The binder, a nanobody, covers a mostly helical surface of a DUF732 domain-containing protein, where aromatic and aliphatic side chains lie alongside several charged ones.

Target sequence: MRVTASLATLLILVGCGSSEDENKLTTKDKAYVKVVREEITGVQDMSDEKLVALAITACEVSSSGENFFETIRKISAYNLTESDASYLTGAAFAAYCPENLEKLDQ

Starting nanobody: EVQLVESGGGLVQPGRSLTLSCAASGFTIRGYLTGWYRQAPGKQRELVAAILLEIIHYADSVKGRFTISRDNAKNSIYLQMNSLRPEDTALYYCAANDFRGIIVYWGQGTQVTVSS

All structures and outcomes here are computed predictions, with no experiment behind them. Residues are numbered sequentially along each chain, not by an antibody scheme. Each round alters the template, the best design so far.

## Round 1

Q: What do A50L and L52W in CDR2 do?

A: They are predicted to diminish binding and are dropped. L50 settles against target L101, and W52 adds target Y32 and A94 to its partners V35 and A91. However, binder G31 loses its backbone hydrogen bond to target Y87, and binder L47 and I55 each give up a contact. The added bulk may displace its neighbours.

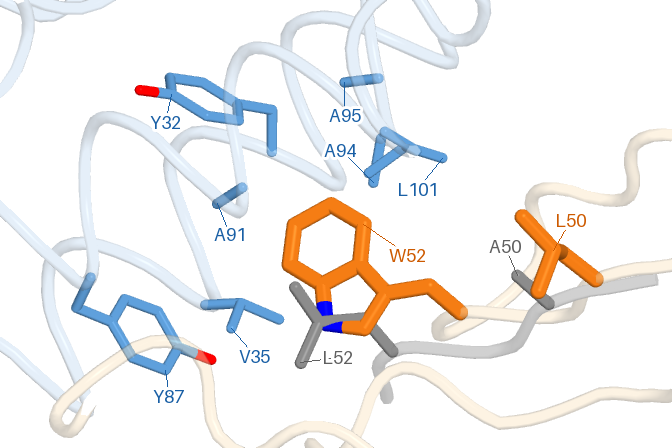
A50L and L52W near target Y32, V35 and L101, with old side chains gray, new ones orange and target residues blue. These views use one predicted model apiece and draw its polar contacts as dashes; the discussion ignores those that don't recur across predictions.

## Round 2

Q: How does F99L in CDR3 fare?

A: It is predicted to boost binding and enters the template. Leucine keeps the backbone hydrogen bond to target S86 and the packing against Y87 and G90, while binder N97 takes over contact with target L104. A smaller hydrophobic side chain may fit this helix face better than a ring.

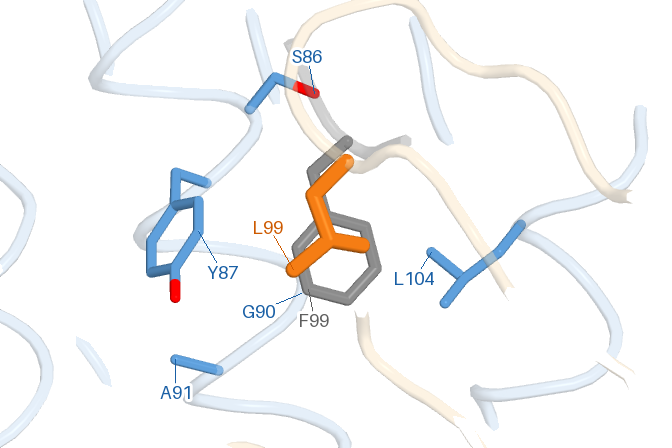
F99L beside target S86, Y87, G90 and L104.

## Round 3

Q: What follows from T34L in CDR1 and V104S in CDR3?

A: The pair boosts predicted binding, and both are kept. Valine only grazes target L104 and D105, whereas serine hydrogen-bonds to D105, so a hydroxyl plausibly suits this acidic spot. Binder position 34 makes no lasting contact either way, and this round cannot separate the two changes.

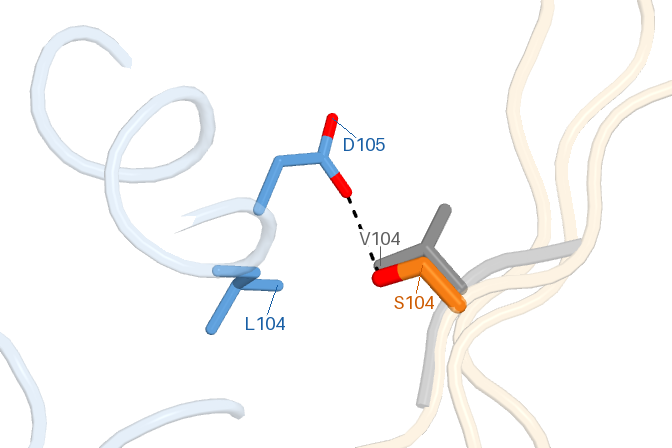
V104S beside target L104 and D105.

## Round 4

Q: What about R30E in CDR1 with E54D in CDR2?

A: Predicted binding is about the same, so the template stands. Binder position 30 loses its salt bridge to target E39, while the shorter D54 still pairs with target K34. Binder R100 shifts a salt bridge from target E39 to D84, which may compensate.

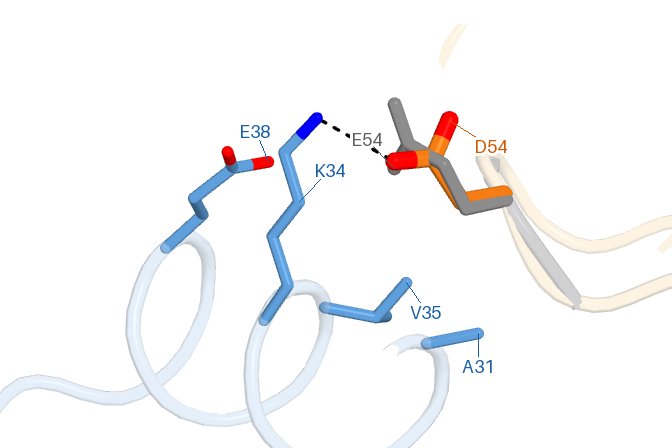
E54D near target A31, K34 and E38.

## Round 5

Q: How do L53G in CDR2 and G101R in CDR3 compare with the template?

A: They are predicted to boost binding and are carried forward. Glycine gives up leucine's packing against target V35 and E39, and binder position 101 has no stable partner before or after. Binder E54 no longer sits near the like-charged target E38, which might help, but the contacts do not clearly explain the gain.

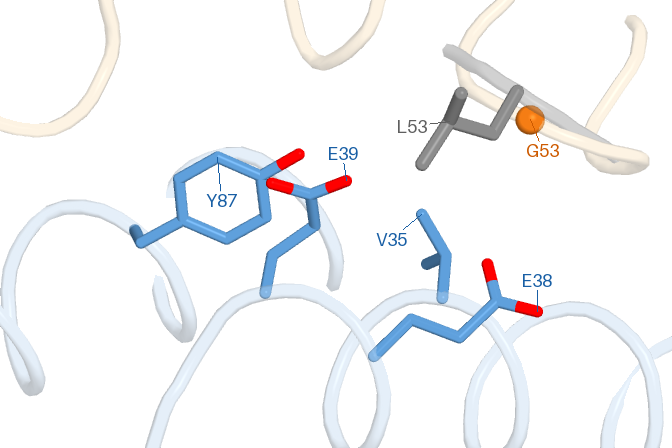
L53G near target V35, E38 and E39.

## Round 6

Q: What happens with H57Y in CDR2 and L99F in CDR3?

A: Together they diminish predicted binding, and neither is kept. Tyrosine rests on target P98 as histidine does, and phenylalanine retains leucine's partners. Binder E54 loses packing against target K34, perhaps reflecting a shifted fit.

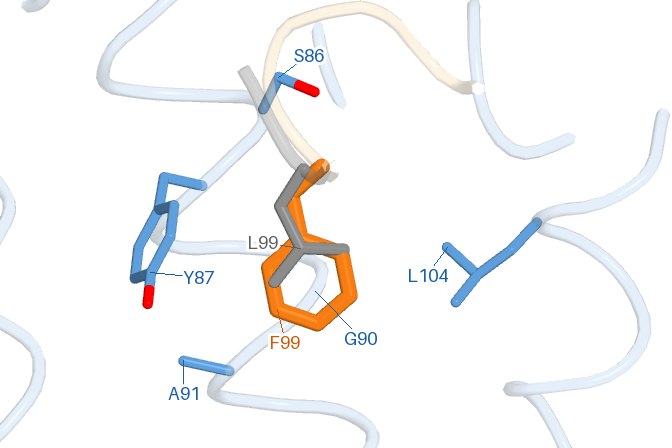
L99F beside target Y87, G90 and L104.

## Round 7

Q: What do N97Y and I102P in CDR3 bring?

A: Modelled binding holds level, and the template stays. Y97 keeps contact with target L104 and adds a hydrogen bond to D105. Proline still meets target F68 and F69 but loses I72, so gain and loss may cancel.

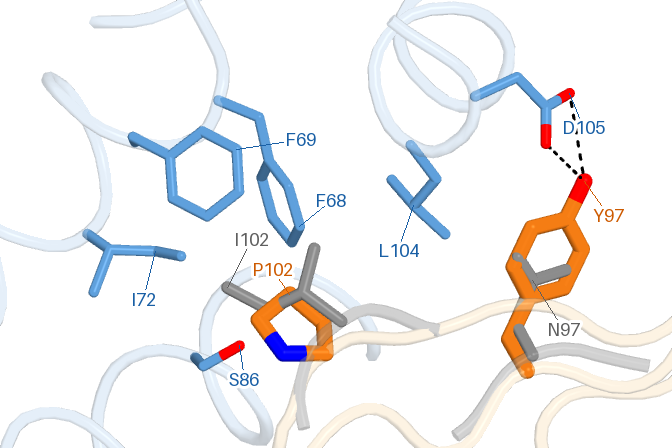
N97Y and I102P near target F68, F69, I72 and D105.

## Round 8

Q: And N97F with R100S, also in CDR3?

A: Little difference is predicted, and neither is adopted. F97 lies against target L104, as asparagine does. S100 loses arginine's hydrogen bond to the target E39 backbone and only brushes Y87. Either those contacts are dispensable or the new ring offsets their loss.

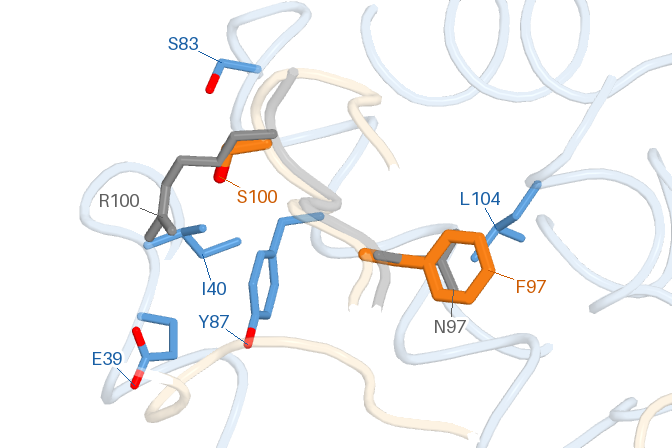
N97F and R100S near target E39, Y87 and L104.

## Round 9

Q: What is the effect of I55M in CDR2 and I102W in CDR3?

A: Expected binding is essentially unchanged, as is the template. Tryptophan keeps target F68, F69 and I72, reaches T89, G90, F93 and L104, and hydrogen-bonds to the L104 backbone. Methionine loses target A94, and binder S104 loses its bond to target D105. The wider footprint may simply trade old contacts for new.

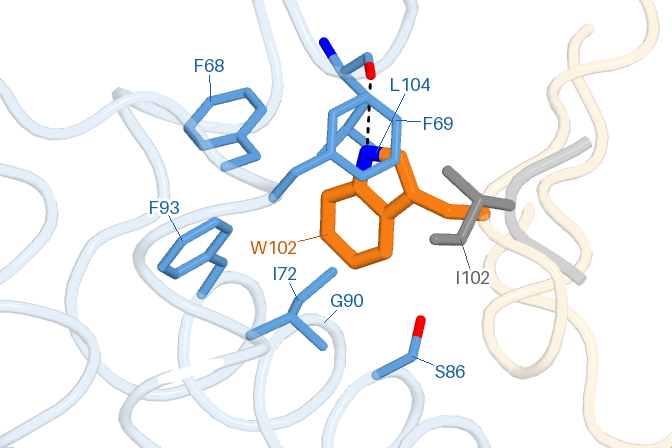
I102W among target F68, F69, I72 and F93.

## Round 10

Q: How does G31N in CDR1 fare?

A: It is neutral for predicted binding and is set aside. The backbone hydrogen bond to target Y87 disappears, and asparagine only skims E39 and Y87. New packing of binder L52 against target Y87 may make up for this.

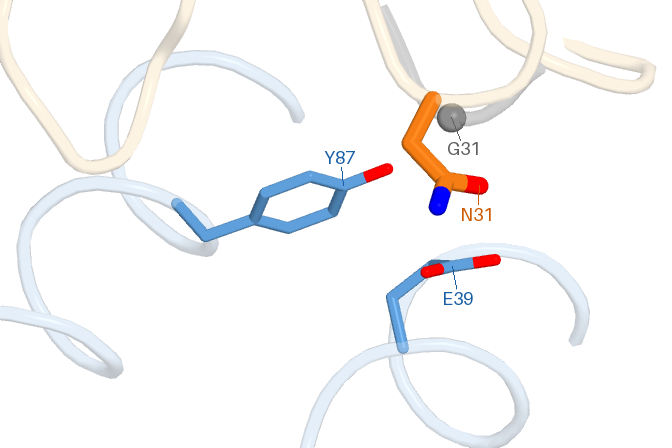
G31N near target E39 and Y87.

## Round 11

Q: What does G53R do in CDR2?

A: Computed binding stays about level, so glycine remains. Arginine lies against target V35 and forms salt bridges with E38 and E39. It also approaches the positive target K34, whose bridge to binder E54 is lost, as is binder G31's hydrogen bond. These mixed charges may cost as much as they offer.

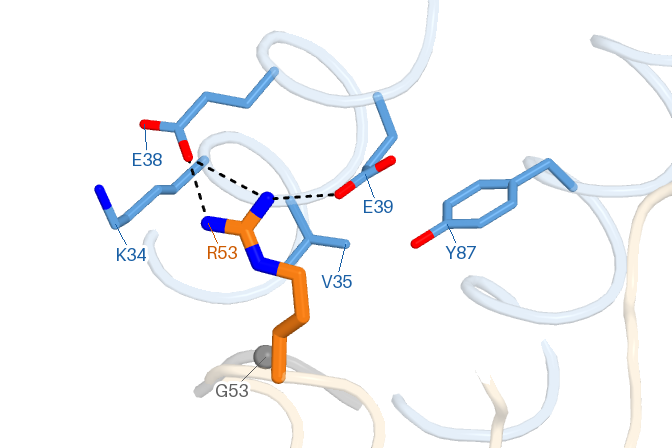
G53R near target K34, E38 and E39.

## Round 12

Q: What comes of L34T in CDR1 and E54A in CDR2?

A: The prediction shows no clear difference, and the template is retained. Alanine still touches target A31 but cannot pair with K34, suggesting that this salt bridge is optional. Binder position 34 again has no steady partner.

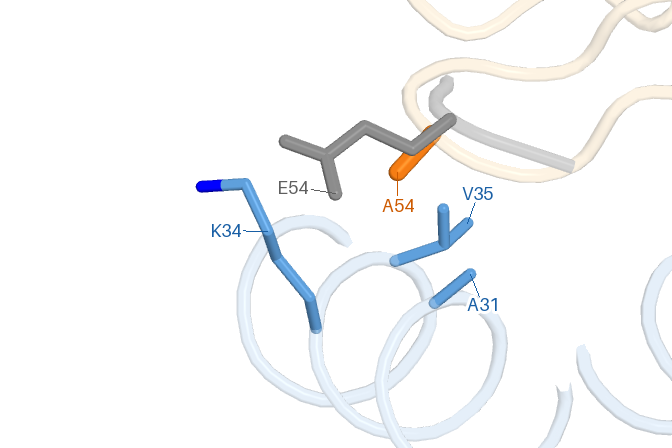
E54A beside target A31 and K34.

## Round 13

Q: What if H57Y in CDR2 comes with R100Q in CDR3?

A: Predicted binding is similar, and neither change is kept. Y57 stays on target P98. Glutamine maintains packing against target Y87 and hydrogen-bonds to D84 in place of the E39 backbone, apparently an even exchange.

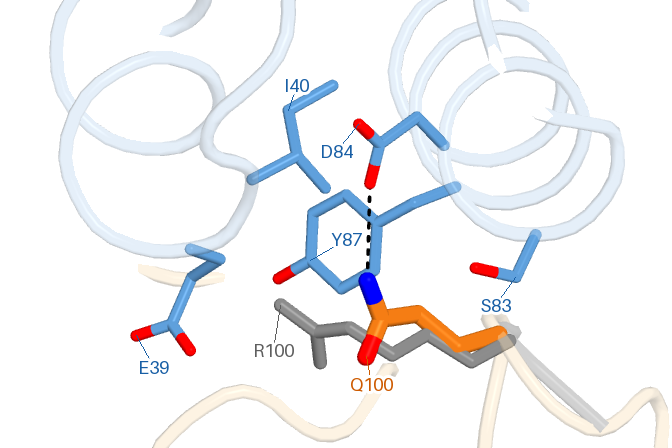
R100Q near target E39, D84 and Y87.

## Round 14

Q: What does R30S in CDR1 do alone?

A: It leaves modelled binding about where it is, and the template stands. Serine loses the salt bridge to target E39 with nothing in its place, so that bridge seems to contribute little.

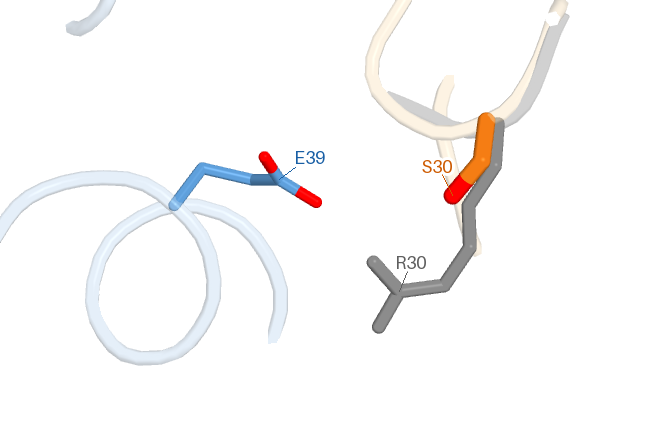
R30S near target E39.

## Round 15

Q: And L99F in CDR3 alone?

A: It is predicted to diminish binding, so leucine stays. Both side chains meet target Y87, G90 and L104, so the immediate partners do not explain the difference. As in round 6, binder E54 loses packing against target K34, suggesting that the ring alters how the nanobody sits.

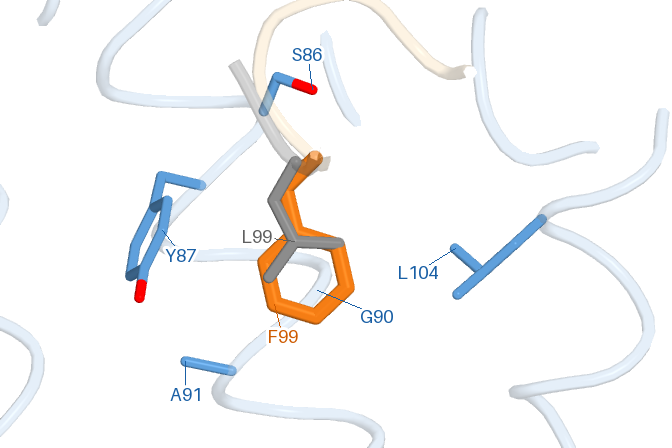
L99F beside target S86, Y87, G90 and L104.

## Round 16

Q: How do R30S in CDR1 and H57Y in CDR2 combine?

A: Predicted binding is comparable, and the template is unchanged. The salt bridge to target E39 goes, while contact with P98 persists. Tyrosine again appears tolerated, pointing to L99F as the likely cause of the decline in round 6.

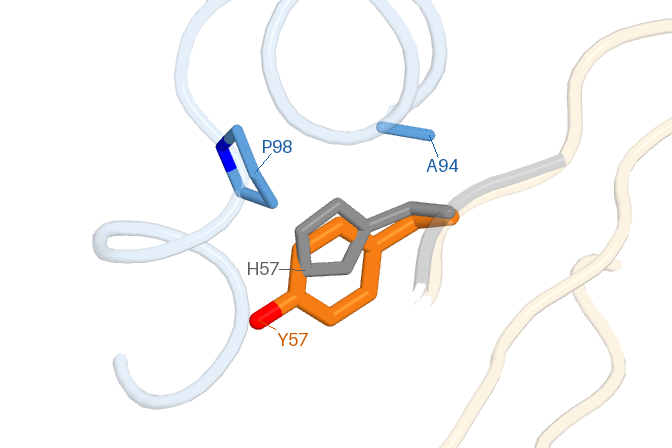
H57Y beside target A94 and P98.

## What the target wants

The best design carries T34L, L53G, F99L, G101R and V104S. Together they are predicted to boost binding greatly over the start, with a confidently modelled interface.

Final nanobody: EVQLVESGGGLVQPGRSLTLSCAASGFTIRGYLLGWYRQAPGKQRELVAAILGEIIHYADSVKGRFTISRDNAKNSIYLQMNSLRPEDTALYYCAANDLRRIISYWGQGTQVTVSS

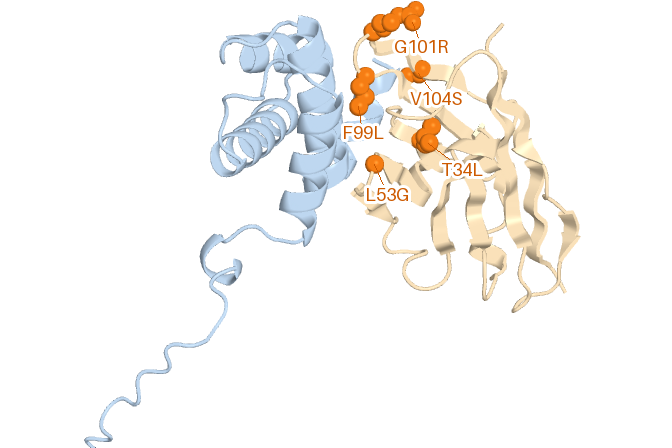
The final complex, with the target pale blue, the binder pale orange and side chains that differ from the start as orange spheres.

The predictions favor a hydrophobic core of moderately sized side chains. The clearest preference is leucine over phenylalanine at binder position 99, against target Y87, G90 and L104. Around it, binder L52 covers target V35 and A91, binder I55 covers target A31, Y32, A94 and A95, and binder I102 covers target F68, F69 and I72. Histidine or tyrosine at binder position 57 can rest on target P98.

The favored design also has serine at binder position 104, bonding to target D105, and glycine at binder position 53, although each arrives paired with another change. Charges at binder positions 30, 54 and 100 appear replaceable. The predictions argue against phenylalanine at binder position 99 and against enlarging 50 and 52 together, and they show no net reward for the variants with extra contacts at 53, 97 or 102.